# Reshaping a minibinder against a NUDIX hydrolase

The target is a NUDIX hydrolase from the Patescibacteria group, possibly just one domain of the protein: MQEIPSEHFVGKVASKAIITRGDEVLIAFCHTRNENKLWDIPGGRVHHGEKPEDAVVREVMEELGVSIETRSIILMEQFLHSEGPTLLIAYEAELKNPEAPFLLPTDEIDEVRWITKEQLHKQEIFPVCLQAIETYFKRKTAT

The starting binder is a helical design of 93 residues: SAEGESEEAKKAREKAADKVRKAKAEARKLIDKLKKKAKDLSKDDAEELEKLRAKFQAAGQEFQQALEAKSPAADFEKVLDKYKDIIDELEKI

The two are predicted to dock like this:
Amino acid sequence: MQEIPSEHFVGKVASKAIITRGDEVLIAFCHTRNENKLWDIPGGRVHHGEKPEDAVVREVMEELGVSIETRSIILMEQFLHSEGPTLLIAYEAELKNPEAPFLLPTDEIDEVRWITKEQLHKQEIFPVCLQAIETYFKRKTAT
Amino acid sequence: SAEGESEEAKKAREKAADKVRKAKAEARKLIDKLKKKAKDLSKDDAEELEKLRAKFQAAGQEFQQALEAKSPAADFEKVLDKYKDIIDELEKI
Repeated sequence: MQEIPSEHFVGKVASKAIITRGDEVLIAFCHTRNENKLWDIPGGRVHHGEKPEDAVVREVMEELGVSIETRSIILMEQFLHSEGPTLLIAYEAELKNPEAPFLLPTDEIDEVRWITKEQLHKQEIFPVCLQAIETYFKRKTAT
Repeated sequence: SAEGESEEAKKAREKAADKVRKAKAEARKLIDKLKKKAKDLSKDDAEELEKLRAKFQAAGQEFQQALEAKSPAADFEKVLDKYKDIIDELEKI
């Protein structure tokens, strides 16, 4: 990352969800934005005038066809996305209907996977998303 | 994991799933290529592309369900055949 003397952040905001089920979290694979073959968490960019919390709910419905209820913010972190500087806001979330099947109605998500903390090493995950997932598991065991 | 599943059965499932992932990636690459030139396609070719995109999404749902169920390798081989058929038809466009 270049040293930028900017006084204020200029970039995009992405809202993403750490969707939980017991001891598992949901990760997703999207080939279209993923030259490095890295797993991600569901979510996407916040629209003009949109609350970040509403953005993650909208994105999850668009990507997976499921409704979530957000909980606390797990991580807020700036990172350099291939499209430029981005602020991640990662929410803990749960499925409103755990029995509803995932629907992949767009070309954006190829696969989803439920993983435990012990299974994190079985796939490569985008660094900022891995940080968010690790922060979630760390807070869960600290309580 | 599936109840009573051997390590050999788990390895066979994962190997078959990897074949599906490769075929899915190939099919998506072809679809993306055709979408970039969609306005240049004949009406018949554009209609066929849309039918194949629907089949691609249905096979993807089947793949995801098989993964979640930890289905036998044979179920993944069936999904693989569907992707191979889709690829063959896409190449005719």

The site centers on a target loop, Pro101 to Ile109, and the strand after it, Asp110 to Trp114, with His31 alongside. The binder faces it with helices 1 and 2. Nothing here was tested in a lab: all structures and binding effects come from a model.

Each variant is built on, and compared with, the baseline, meaning the best design so far.

## 1. What does tyrosine do at position 67?

L67Y replaces a helix 2 leucine that rests against the target's Glu111.

Prediction: The replacement is predicted to be damaging. The model cannot place this binder reliably, so contacts offer no explanation. The baseline stands.

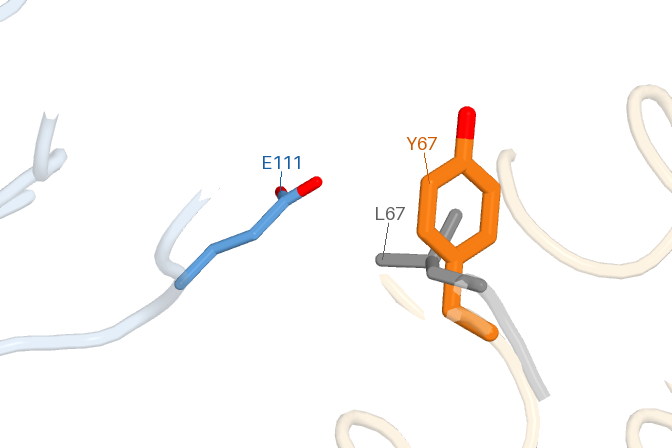
L67Y beside target Glu111, with the old side chain in gray, the new one in orange and target residues in blue. These views use one predicted model apiece and draw its polar contacts as dashes; the text follows the consensus of the predictions, so the two can differ.

## 2. How do replacements on both helices combine?

In R21Y+F63H+Q64K, binder Arg21 starts out salt-bridged to target Glu111, close to the like-charged Arg113. Binder Phe63 grazes Glu111, while Gln64 lies against target Val112 and hydrogen-bonds to its backbone.

Prediction: Together they are predicted to be damaging, and the binding geometry becomes uncertain. Losing the salt bridge or backbone bond could matter, but no single replacement can be blamed.

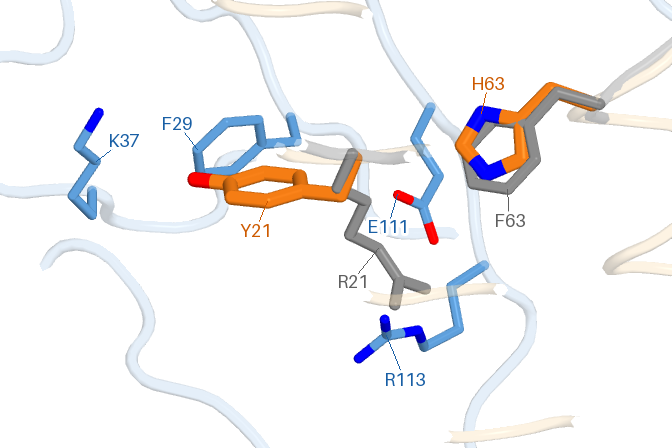
R21Y and F63H, overlaid on the earlier pose, near target Glu111 and Arg113.

## 3. What about conservative replacements across the binder?

S6T+K24R+K84Q changes binder Lys24, which leans on target Asp110 and hydrogen-bonds to its backbone. Ser6, in a loop, and Lys84, on helix 3, have no lasting target contact.

Prediction: This set is predicted to be tolerated, and the baseline stays. Arg24 keeps the lysine's contacts and adds a salt bridge to target Glu111. Binder Arg28 gains a backbone bond to target Thr106, and binder Phe56 meets target Pro105. The contacts do not explain why no net benefit follows.

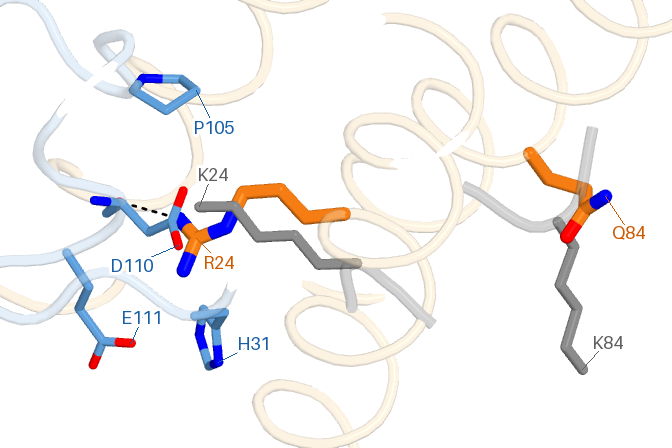
K24R and K84Q, with target His31, Pro105, Asp110 and Glu111.

## 4. How does histidine fare at position 24?

K24H puts a short, mostly neutral ring in place of the helix 1 lysine that reaches target Asp110.

Prediction: Histidine is predicted to be damaging, with no dependable placement of the binder. It may lack the reach and charge that this acidic patch calls for.

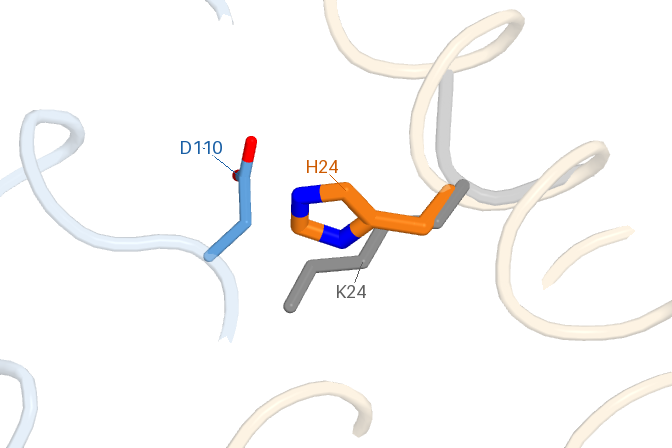
K24H, overlaid on the earlier pose, beside target Asp110.

## 5. And tyrosine at position 24?

K24Y swaps the same lysine, with its bond to the target's Asp110 backbone, for a larger aromatic.

Prediction: This too is predicted to be damaging, and the pose is again unresolved. Since arginine was accepted, a flexible, positive side chain probably suits the spot better than a ring.

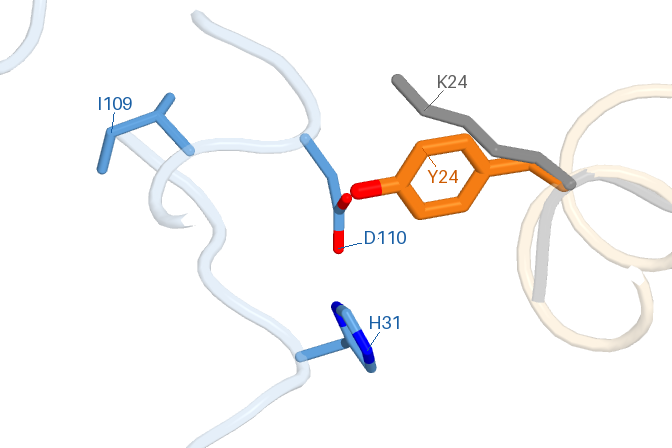
K24Y, overlaid on the earlier pose, near target His31, Ile109 and Asp110.

## 6. What does a hydroxyl do at position 63?

F63Y adds a hydroxyl to the helix 2 phenylalanine that skims target Glu111.

Prediction: The change is predicted to be tolerated, and is not kept. Tyr63 sits against Glu111 and hydrogen-bonds to it, and binder Lys24 gains a salt bridge to target Asp110. Binder Gln61, however, loses its bond to the target's Phe102 backbone, so gains and losses may cancel.

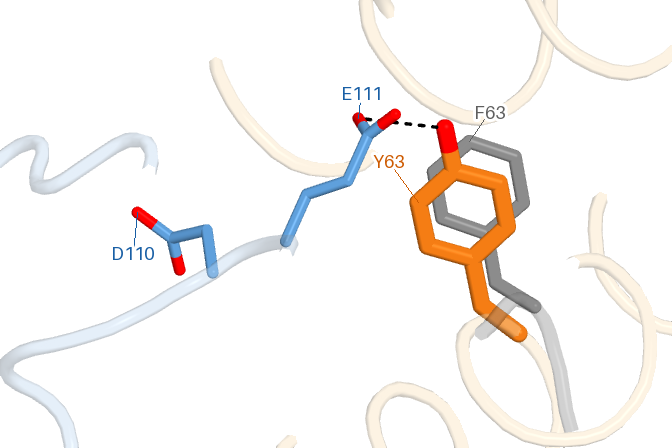
F63Y beside target Asp110 and Glu111.

## 7. What happens when position 60 gains a side chain?

G60K replaces a helix 2 glycine that makes no consistent contact with the target.

Prediction: Lysine is predicted to be strongly advantageous, and this variant becomes the baseline. Lys60 hydrogen-bonds to the backbone of target Leu104, Thr106 and Ile109, and lies along Leu104 and Asp110. Binder Gln61 trades its bond to target Phe102 for contact with Leu103. Backbone carbonyls are good partners for a charged amino group, so the lysine probably fills a vacant polar niche in the loop. It also favors a helix more than glycine does.

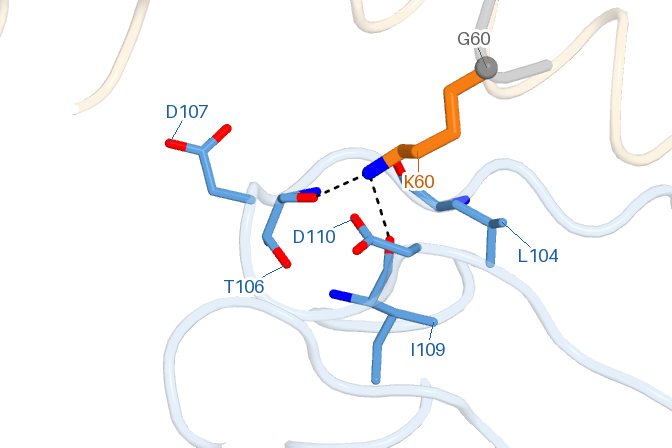
G60K among target Leu104, Thr106, Asp107, Ile109 and Asp110.

## 8. How does arginine fare at position 61?

Q61R lengthens and charges the binder glutamine that now touches target Leu103.

Prediction: Arginine is predicted to be tolerated, leaving the baseline in place. It still meets Leu103, though binder Arg28 loses contact with target His31, and binder Glu68 with target Phe102. The added charge finds no partner, which may be why it brings no benefit.

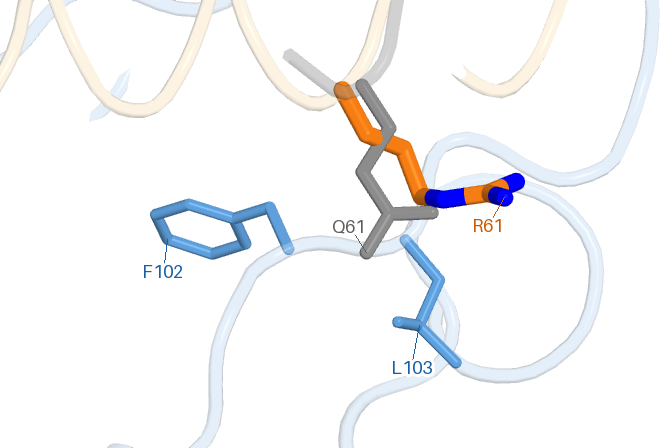
Q61R beside target Phe102 and Leu103.

## 9. Lysine or arginine at position 60?

K60R changes the binder lysine that bonds to the target's loop backbone and rests against Leu104 and Asp110.

Prediction: The swap is predicted to be damaging, so lysine stays. Arg60 keeps the backbone bonds and the Leu104 contact but no longer lies against Asp110, and binder Lys35 loses its salt bridge to target Asp107. The broad guanidinium group may fit the niche less neatly than lysine's compact tip.

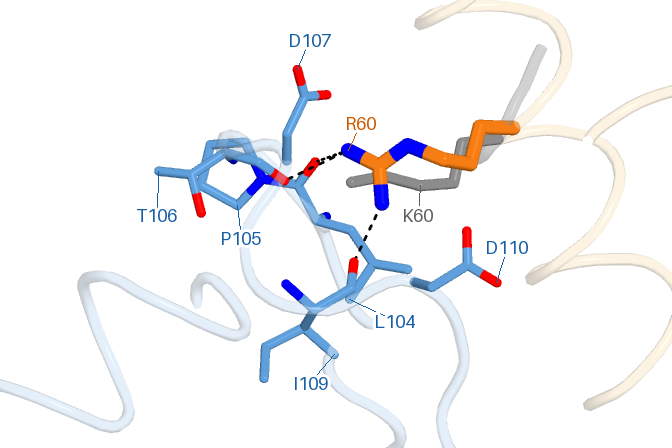
K60R at the target loop, including Leu104, Thr106, Ile109 and Asp110.

## 10. What does arginine alone do at position 24?

K24R returns by itself, now alongside Lys60. In this baseline, binder Lys24 only hydrogen-bonds to the target's Asp110 backbone.

Prediction: Here the replacement is predicted to be advantageous, and it is carried forward. Arg24 keeps that bond, settles against Asp110 and forms salt bridges with both Asp110 and Glu111. Binder Gln61 regains its bond to target Phe102. Arginine's wide head probably helps it span the neighboring acids. Variant 3 showed no gain, but it had other replacements and lacked Lys60, so context may matter.

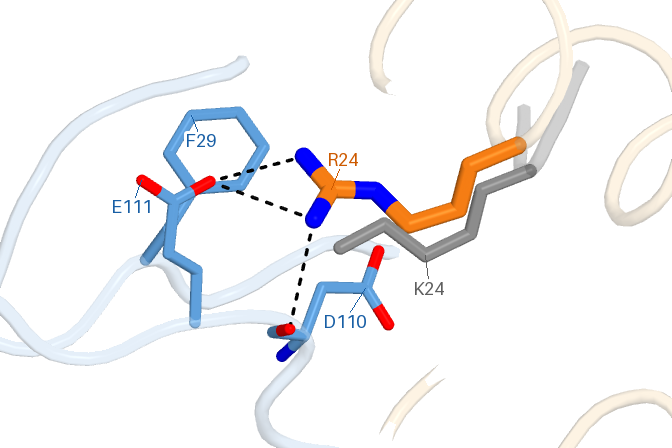
K24R with target Phe29, Asp110 and Glu111.

## 11. What follows from changing positions 36, 53 and 68?

K36R+R53H+E68M alters binder Lys36, which has no stable target contact, Arg53, which here forms a salt bridge with target Asp107, and Glu68, which touches target Phe102.

Prediction: The combination is predicted to be advantageous, and all three replacements join the baseline. Arg36 remains uninvolved, His53 hydrogen-bonds to Asp107, and Met68 nestles against target Phe102, Val112 and Trp114. A flexible, nonpolar methionine plausibly suits that hydrophobic patch better than an acid, though this variant cannot apportion the credit.

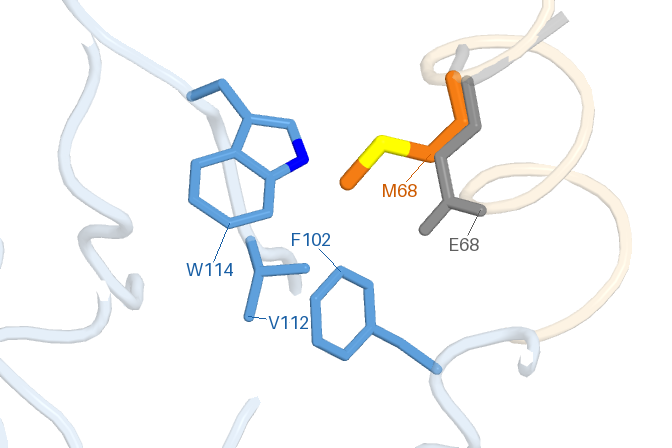
E68M beside target Phe102, Val112 and Trp114.

## 12. How do lysine and glutamine fare at positions 21, 24 and 68?

R21K+R24Q+M68Q changes the binder arginines that pair with target Glu111 and, for Arg24, Asp110. It also replaces the methionine on the hydrophobic patch.

Prediction: The result is predicted to be severely damaging. Lys21 only brushes the target, and Gln24 retains just the Asp110 backbone bond. Gln68 bonds to the backbone of target Ala100 and Phe102, leaving Val112 and Trp114. Binder Lys60 gains a salt bridge to Asp110, but that apparently cannot offset the combined loss of charge pairs and nonpolar contact.

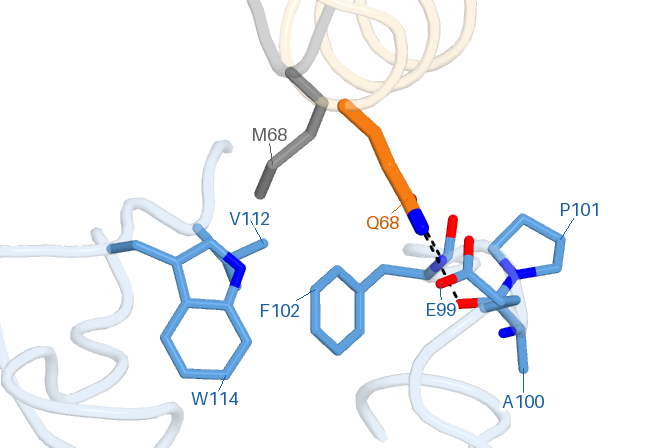
M68Q near target Ala100, Phe102, Val112 and Trp114.

## 13. What does tyrosine at position 67 do in this baseline?

L67Y is tried again, with binder Leu67 still resting on target Glu111.

Prediction: Once more, tyrosine is predicted to be damaging. Tyr67 gives up Glu111 and makes only glancing contact with target Arg113, while binder Phe63 comes up against Glu111. The ring may fit the leucine's space poorly.

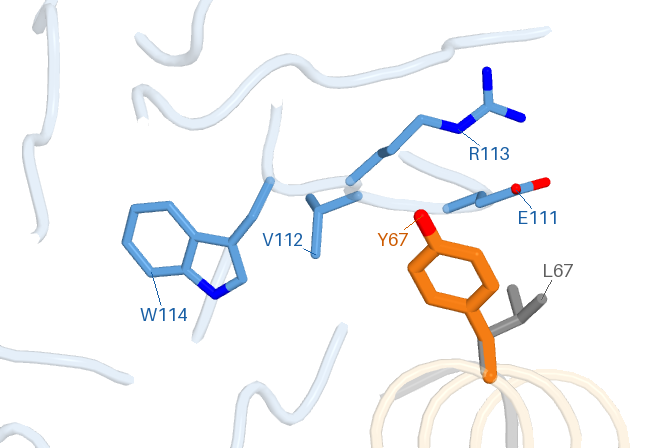
L67Y beside the target strand from Glu111 to Trp114.

## 14. What does a longer acid do at position 32?

D32E extends a helix 1 aspartate that has no persistent target contact.

Prediction: Glutamate is predicted to be tolerated, and is not adopted. It just reaches target His31, while binder Arg28 loses some contact with target Asp107. The position seems peripheral.

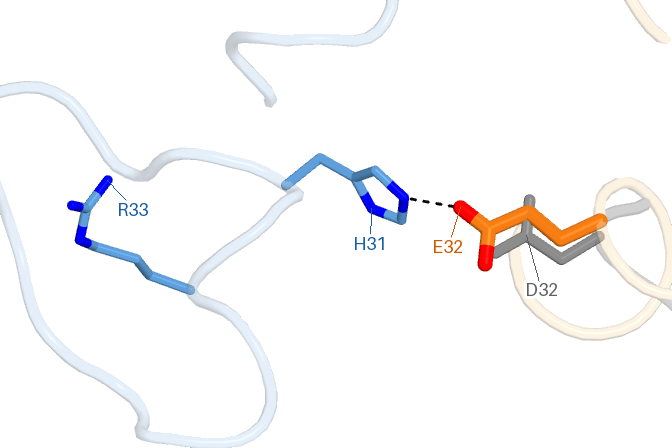
D32E near target His31 and Arg33.

## 15. What comes of changing positions 21, 24 and 65?

R21I+R24P+Q65R replaces the binder arginines facing target Asp110 and Glu111, along with Gln65, which lightly touches target Pro101 and Phe102.

Prediction: This variant is predicted to be highly damaging, and the model finds no trustworthy pose. Isoleucine and proline cannot form salt bridges, and proline may also distort helix 1. The individual effects cannot be separated.

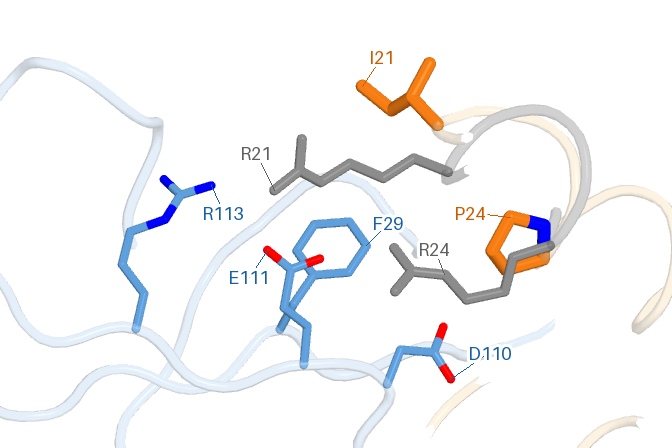
R24P and R21I, overlaid on the earlier pose, near target Asp110, Glu111 and Arg113.

## 16. Histidine or arginine at position 53?

H53R restores the original residue where the binder's histidine hydrogen-bonds to target Asp107.

Prediction: Reverting is predicted to be damaging. Arg53 hardly reaches Asp107 and does not recover its earlier salt bridge. This isolates a benefit of histidine in the current baseline, perhaps because the shorter side chain is better positioned.

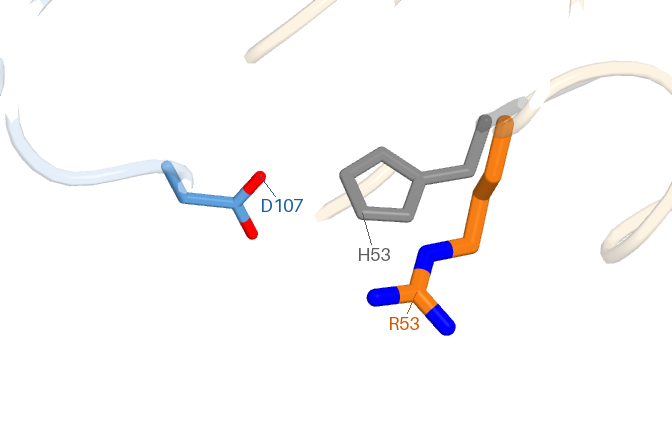
H53R beside target Asp107.

## 17. How does aspartate fare at position 67?

L67D puts a small acid in place of the binder leucine that lies against target Glu111.

Prediction: Aspartate is predicted to be damaging, so leucine stays. Asp67 brings negative charge close to Glu111. Binder Arg21 and Phe63 gain contact with that glutamate, but binder Gln64 no longer lies against target Val112. Repulsion and the lost leucine contact are the likely costs.

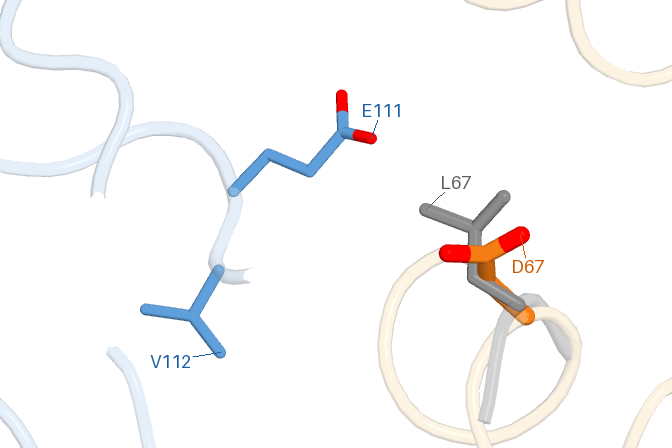
L67D beside target Glu111 and Val112.

## What this target wants from a binder

The best design is variant 11, which carries K24R+K36R+R53H+G60K+E68M. It is predicted to be far better than the start, with a confidently modelled interface.

Its sequence is: SAEGESEEAKKAREKAADKVRKARAEARKLIDKLKRKAKDLSKDDAEELEKLHAKFQAAKQEFQQALMAKSPAADFEKVLDKYKDIIDELEKI

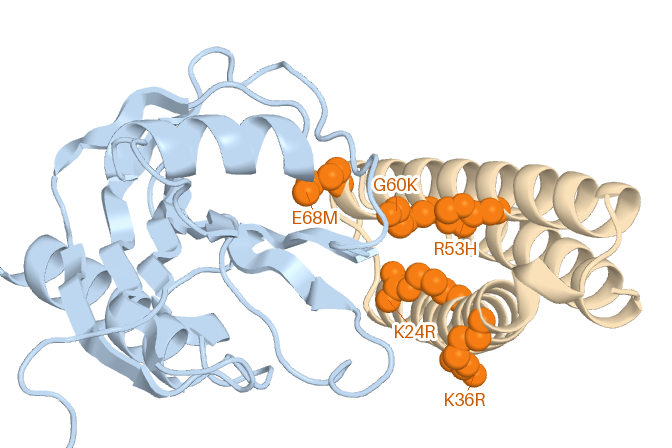
The final complex, with the target in pale blue, the binder in pale orange and side chains that differ from the start as orange spheres.

The predictions favor long, positive side chains on helix 1 facing the target's acids. Binder Arg21 pairs with Glu111, Arg24 with Asp110 and Glu111, Arg28 with Asp107 and Asp110, and Lys35 with Asp107.

On helix 2, they favor hydrogen-bond donors aimed at the target's backbone. Lysine at binder position 60 brings the largest predicted gain, supported by glutamines at 57, 61 and 64, while His53 engages target Asp107. Farther along, nonpolar side chains appear to fit, with binder Leu67 against target Glu111 and Met68 on target Phe102, Val112 and Trp114. Met68 was never tested alone, and neither were the residues at 21, 28, 35, 57 and 64.

The predictions argue against histidine or tyrosine at binder position 24, arginine at 53 or 60, tyrosine or aspartate at 67, and combinations that strip the arginines from 21 and 24. Extra contacts alone, as with Tyr63, need not improve predicted binding.